# Binder design against an Aliarcobacter L,D-transpeptidase family protein

Target sequence: MEKYLENKNVDYGFYETKEYVIVAQKNNKEMSVFAKNGDDFKKISKDNMIIGEKAGDKYLEGDKKTPEGSYDLVQKRTGLDQFYGPLALVTSYPNNFDQSLNKKGHGIWIHGMPLNGDRENYTQGCLALNNEKLKELEKNIDYKKTVLITSGDEFKKAKKKI

Starting binder sequence: METKVEKEIRRKLRKLLKEIAKEYGVEIKEPKFDIRVPEFESGKARLVNVYFPELNVSYEQILKRGNEEEAEKFLRVIAEDVVKKYKKR

Modelled complex:
Amino acid sequence: MEKYLENKNVDYGFYETKEYVIVAQKNNKEMSVFAKNGDDFKKISKDNMIIGEKAGDKYLEGDKKTPEGSYDLVQKRTGLDQFYGPLALVTSYPNNFDQSLNKKGHGIWIHGMPLNGDRENYTQGCLALNNEKLKELEKNIDYKKTVLITSGDEFKKAKKKI
Amino acid sequence: METKVEKEIRRKLRKLLKEIAKEYGVEIKEPKFDIRVPEFESGKARLVNVYFPELNVSYEQILKRGNEEEAEKFLRVIAEDVVKKYKKR
Repeated sequence: MEKYLENKNVDYGFYETKEYVIVAQKNNKEMSVFAKNGDDFKKISKDNMIIGEKAGDKYLEGDKKTPEGSYDLVQKRTGLDQFYGPLALVTSYPNNFDQSLNKKGHGIWIHGMPLNGDRENYTQGCLALNNEKLKELEKNIDYKKTVLITSGDEFKKAKKKI
Repeated sequence: METKVEKEIRRKLRKLLKEIAKEYGVEIKEPKFDIRVPEFESGKARLVNVYFPELNVSYEQILKRGNEEEAEKFLRVIAEDVVKKYKKR
């Protein structure tokens, strides 16, 4: 039993069933990607993102907020309207925990920027990246083995106990 | 060795698993699971990870400190999903 607890990644929690962790920090609008490397996770990228117009955790359809929590990436979509860029990764919002809190809404994706023209520096709740960074992200992960962590607060490396 | 918080989560989750297994008519003999709640500097929230090696499933969630109702709901969601998975075996 305790053998499973030894030498585990502690930077952003413990993920026995995941190969990749995406940490979306809403406070500084940064998305960091970590890949499993032995018993630890190593940061492989950090990019700016844009998020929902309104701060705070999402509870209602149309509230323009990006959800805070832990999510799977359940689908990759292509052939989208040009506004969304080259692809989207569909999150599991609202997951079972969100539903237990009566959270509403749908269609929260990680996606890109318009292929034609510009956009505002906020979304309706999705997480948007530069298109080249999004393509690199999709190429460098297996979304089916990835957890997305979104937080309104800064995560810091946990201190090791001596 | 588990922290005080991890021990409390373990106690609550064991109670919920037993309660819900009885509700669903499922016999589960001492399900094995690992709990981690890393110590973060933030002070506002913590990440809770629970892993069930027999099922090879994990559950993770950011929970606000001091919100017992939120924590209870998360653990209940875990327990229900786990009991359903054991029922299908």

Plausible as they may be, all structures and binding effects here are computed predictions, not measurements.

## The binder's strands and loop

Problem: Binder Q61, on the third strand, rests against target F97. Is the Q61N mutant predicted to gain or lose affinity relative to the parent sequence, meaning the best design so far?

Solution: It is predicted to lose affinity. N61 still meets F97 and adds a hydrogen bond to the target's S70 backbone, so the contacts do not explain the loss.

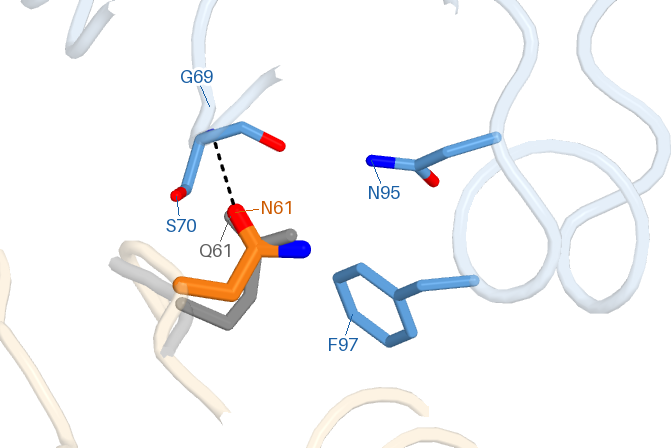
Q61N near target S70 and F97, with the old side chain gray, the new one orange and target residues blue. Each close-up shows one of several predicted models, with close polar atoms joined by dashes; the description keeps to bonds found in a majority of the models.

Problem: In the binder's loop, P38 contacts target F14 and E41 grazes target K156. Is predicted binding diminished by P38I/E41K?

Solution: No, it is about the same, and the parent sequence stays. The pose shifts: I38 also reaches target F155, and K41 makes a salt bridge and a backbone hydrogen bond with target E154. Lost contacts with target D153 and I149 may offset these gains.

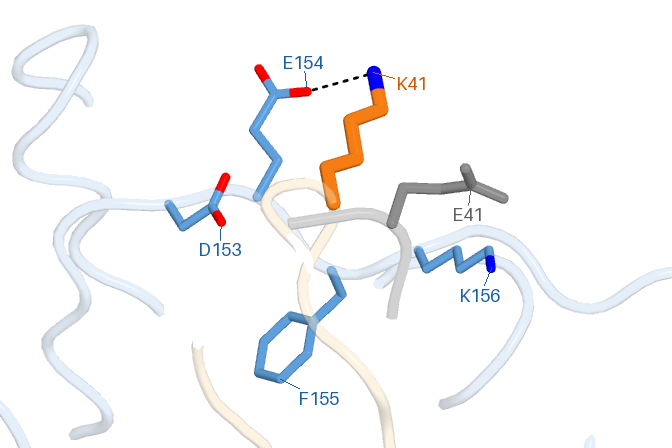
E41K beside target E154 and K156, with the old binder laid onto the new pose.

Problem: Binder L47, on the second strand, only brushes target Y12, G13 and Y15. Does L47A improve or worsen modelled binding?

Solution: It worsens it. A47 makes no lasting target contact, and binder N49 loses its hydrogen bond to the target's F14 backbone. Leucine's bulk may help seat the surrounding residues.

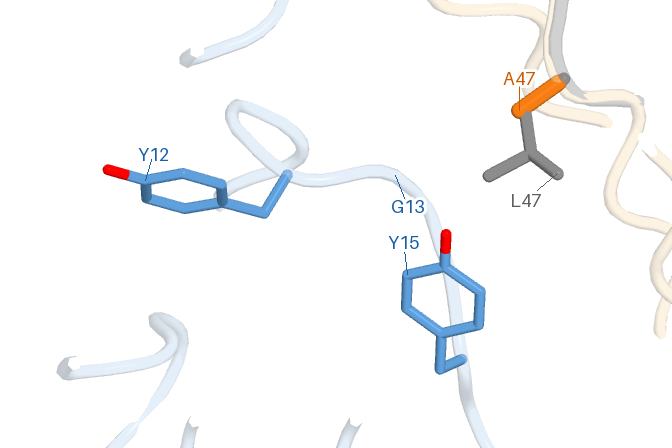
L47A near target Y12, G13 and Y15.

Problem: Binder F40 lies against target Y12 and F155, while binder N49 and S58 hydrogen-bond to the target's F14 backbone and T17, respectively. Is F40L/N49I/S58E likely to strengthen binding?

Solution: No, it probably weakens it greatly. The binder takes a different pose, with L40 on target F34 and F41, and both I49 and E58 on target F14. Losing an aromatic ring and two hydrogen bonds together may undo the original fit.

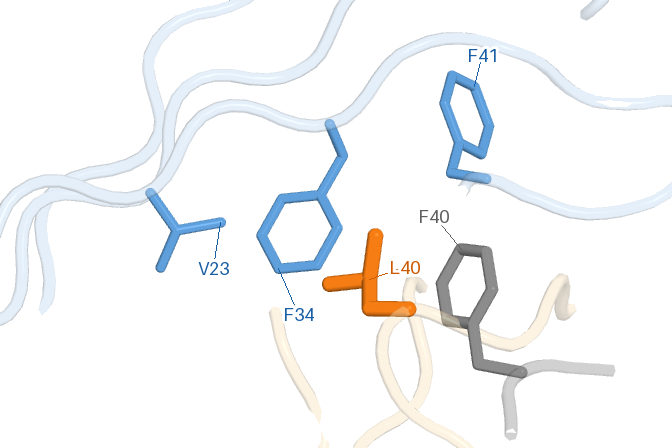
F40L near target F34 and F41, with the old binder laid onto the new pose.

Problem: Binder P38 sits against target F14. Does P38I alone gain or lose predicted affinity?

Solution: Neither, so it is not adopted. I38 covers target G13, F14 and F155, but the pose shifts and binder S58 loses its hydrogen bond to target T17. The change seems to trade one set of contacts for another.

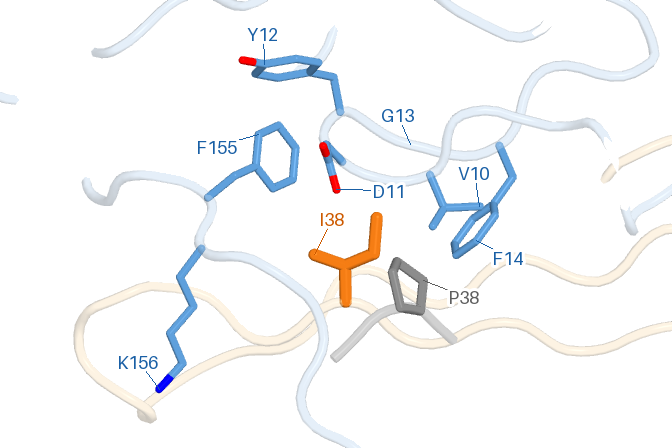
P38I near target G13, F14 and F155.

Problem: Binder E41 and N56 lightly touch target K156 and T17, respectively, and binder N49 hydrogen-bonds to the target's F14 backbone. Is computed binding diminished by E41N/N49Y/N56S?

Solution: Yes, it is diminished. N41 and S56 remain marginal, while Y49 spreads over target F14, Y15 and E16 and forms backbone-directed hydrogen bonds. These richer contacts leave the decline unexplained.

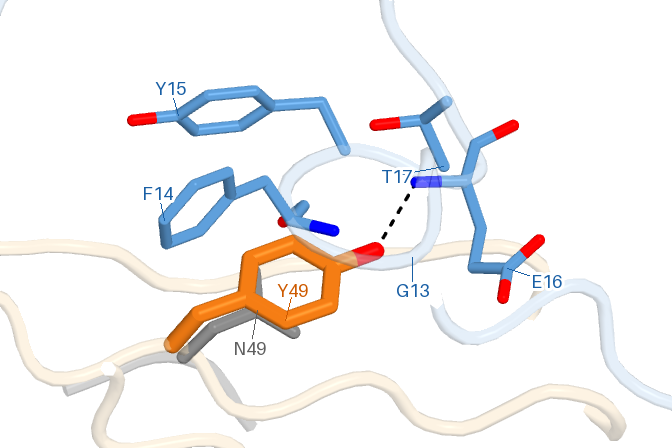
N49Y beside target F14, Y15 and E16.

## The loop, second strand and second helix

Problem: Binder E41 grazes target K156, binder N49 bonds to the target's F14 backbone, and binder V77, on the second helix, contacts target N96. Does E41K/N49I/V77I improve or worsen predicted binding?

Solution: It improves it greatly, and this mutant becomes the parent sequence. In a shifted pose, K41 forms a salt bridge and a backbone hydrogen bond with target E154, and the backbones of binder E39 and target K156 pair up. I49 lies on target G13 and Y15, and I77 extends to target F97. Complementary charge and fuller hydrophobic packing may both contribute, although E41K brought no gain alongside P38I.

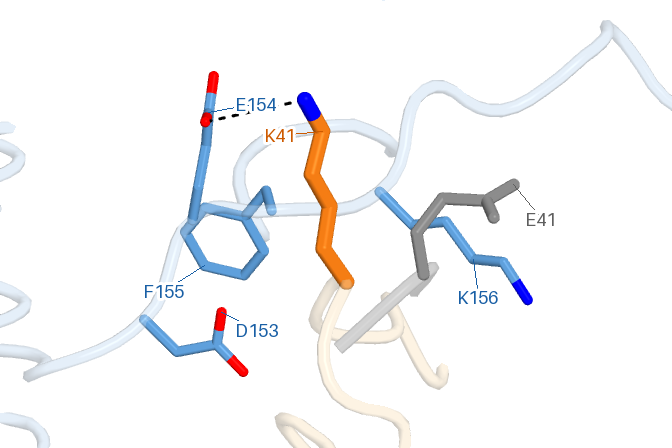
E41K near target E154 and K156, with the old binder laid onto the new pose.

Problem: Binder I49 now rests on target G13 and Y15. Is the reversion I49N likely to strengthen binding?

Solution: No, it is probably neutral, and I49 stays. N49 only skims target F14 and Y15. The preceding gain therefore seems to come from E41K, V77I or their combination.

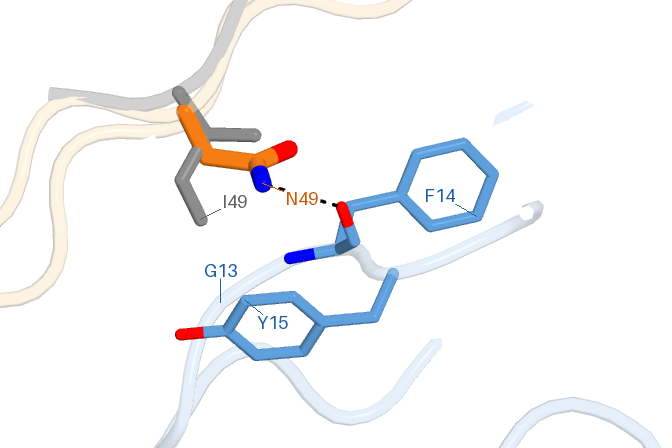
I49N near target G13, F14 and Y15.

Problem: Binder I49 contacts target G13 and Y15, and binder L63, on the third strand, contacts target F97. Does I49P/L63D gain or lose predicted affinity?

Solution: It is predicted to lose a great deal. No reliable pose emerges, so new contacts cannot be assigned. Proline lacks the backbone NH used in strand pairing, and aspartate puts a charge where leucine met an aromatic ring; either could be responsible.

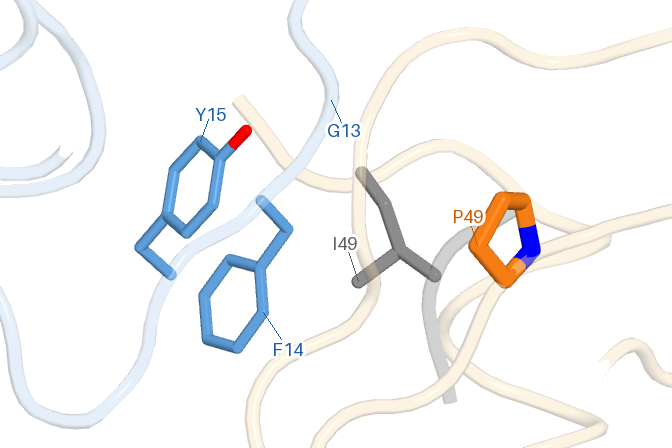
I49P with target G13, F14 and Y15.

Problem: Binder F40 now lies along target S151, D153, E154 and F155. Is modelled binding diminished by F40Y?

Solution: No, it is enhanced, and Y40 joins the parent sequence. The ring keeps most of its neighbors and gains a hydrogen bond to the target's G152 backbone, while binder E39 forms a salt bridge with target K156. The added hydroxyl probably supplies a polar anchor without sacrificing aromatic packing.

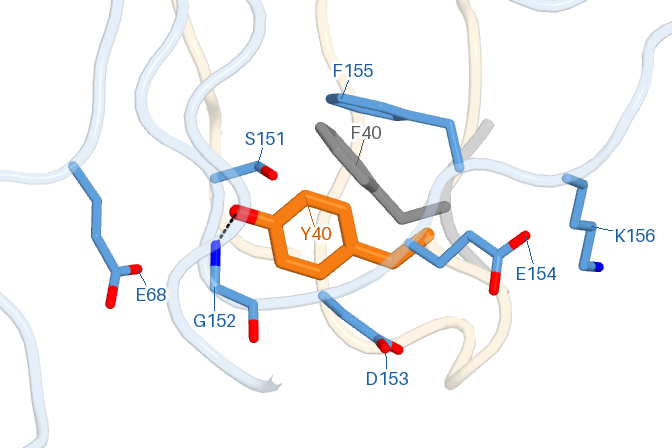
F40Y beside target S151, G152, D153 and F155.

## The first and third strands

Problem: Binder D34, on the first strand, barely reaches target L5, and binder Q61 rests on target F97. Does D34E/Q61N improve or worsen predicted binding?

Solution: Neither; it looks neutral, and the parent sequence stands. E34 contacts target Y15, and N61 again bonds to the target's S70 backbone. Either E34 offsets the earlier cost of Q61N, or that cost depends on the surrounding sequence.

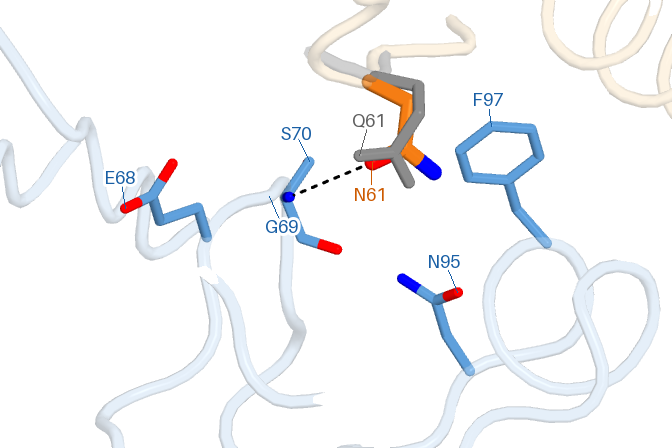
Q61N near target S70 and F97.

Problem: Binder E60, on the third strand, only brushes target K18, S70 and V147, and binder K88, on the second helix, has no lasting target contact. Is E60S/K88S likely to strengthen binding?

Solution: Yes, likely, and both replacements enter the parent sequence. S60 hydrogen-bonds to target Y15 and S70, while S88 stays off the interface. A small hydroxyl side chain plausibly fits here better than a long acidic one, though neither replacement is tested alone.

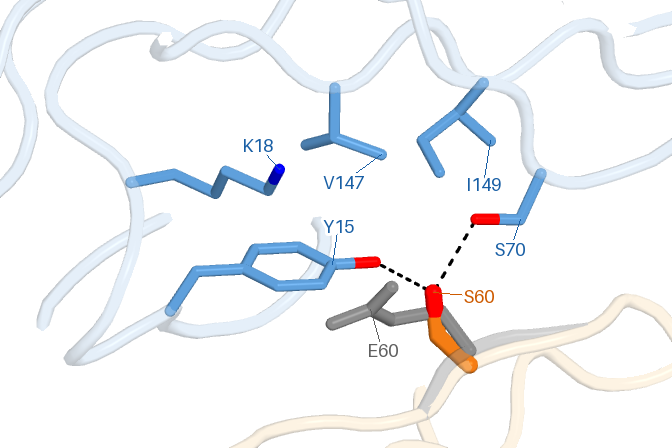
E60S near target Y15 and S70.

## The loop and its flanking regions

Problem: Binder Y40 lies against target S151, G152, D153 and F155, bonding to the G152 backbone, and binder N56 grazes target T17. Does Y40D/N56L gain or lose computed affinity?

Solution: It is computed to lose heavily. D40 gives up that hydrogen bond and brings a negative charge close to target D153, while L56 stays peripheral. Repulsion and the missing ring are the likeliest causes, though N56L may contribute.

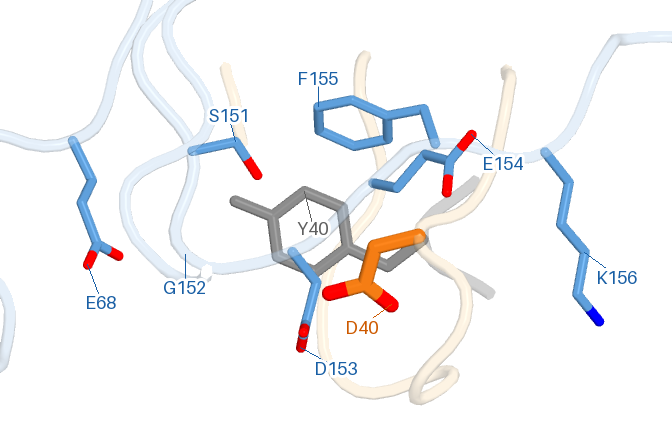
Y40D near target G152, D153 and F155.

Problem: Binder K41 contacts target E154 and K156 and shares a backbone hydrogen bond with E154. Is predicted binding diminished by K41Y?

Solution: Yes, it is diminished. Y41 lies on target F155 instead, and the backbone bond is gone. Lysine's flexibility and positive charge may suit this partly acidic loop better than a bulky ring.

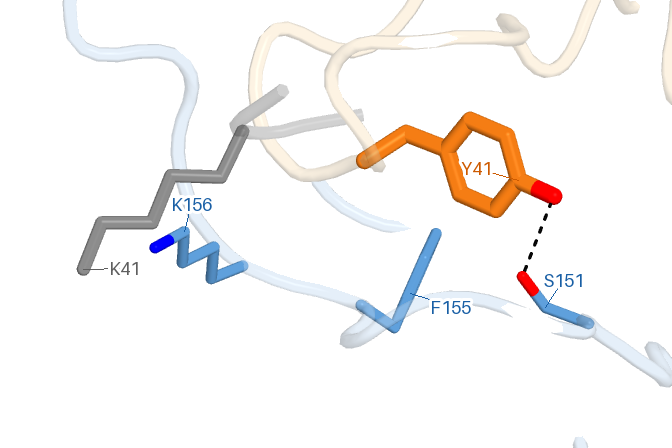
K41Y near target F155 and K156, with the old binder laid onto the new pose.

Problem: Binder M1 and E2 make no lasting target contact. Binder R36, on the first strand, lies on target F14, bonds to its backbone and forms a salt bridge with target E16. Does M1Y/E2Y/R36M improve or worsen modelled binding?

Solution: Neither, so the parent sequence is kept. Y1 brushes target K161, Y2 hydrogen-bonds to target E2, and M36 covers target V10, G13 and F14. These contacts may compensate for arginine's lost polar bonds.

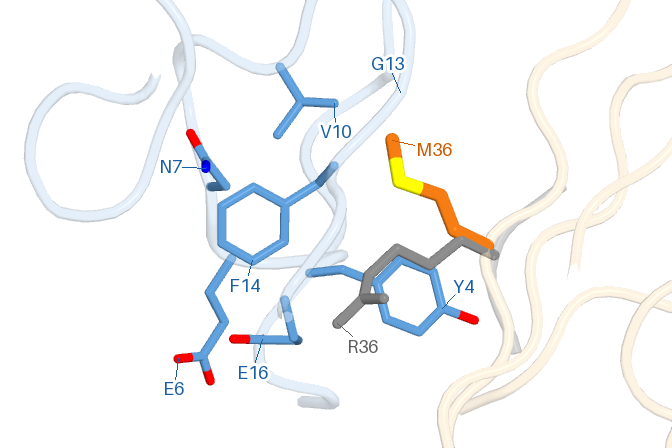
R36M near target V10, G13, F14 and E16.

## The whole interface

The best design carries F40Y/E41K/N49I/E60S/V77I/K88S. It is predicted to bind far better than the starting binder, with a confidently modelled interface.

Its sequence: METKVEKEIRRKLRKLLKEIAKEYGVEIKEPKFDIRVPEYKSGKARLVIVYFPELNVSYSQILKRGNEEEAEKFLRIIAEDVVKKYKSR

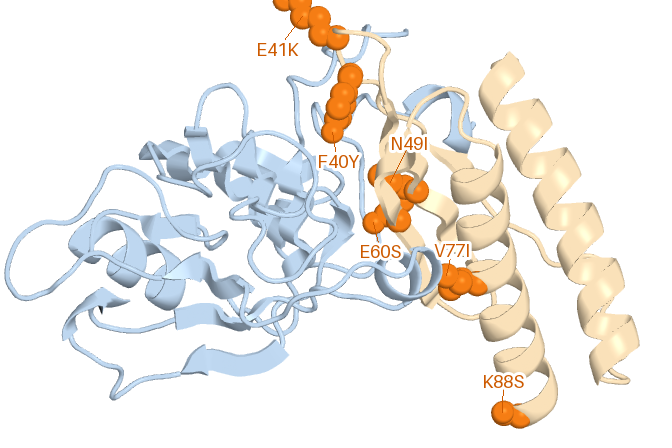
The final complex, with the target pale blue, the binder pale orange and side chains that differ from the start as orange spheres.

Against the target's loop from G152 to K156, the predictions favor tyrosine at binder position 40 and lysine at 41, with backbone pairing from 39 and 41. Along target Y12 to T17, they favor keeping the binder's bulky L47 and a small hydroxyl at 60, which bridges target Y15 and S70. Binder position 49 accepts isoleucine or asparagine. Around target F97, the favored design presents binder Q61 and the hydrophobic L63, F74 and I77.

The predictions disfavor alanine at binder position 47 and tyrosine at 41. Less certainly, since these replacements come with others, they argue against aspartate or leucine at 40, proline at 49, glutamate at 58 and aspartate at 63.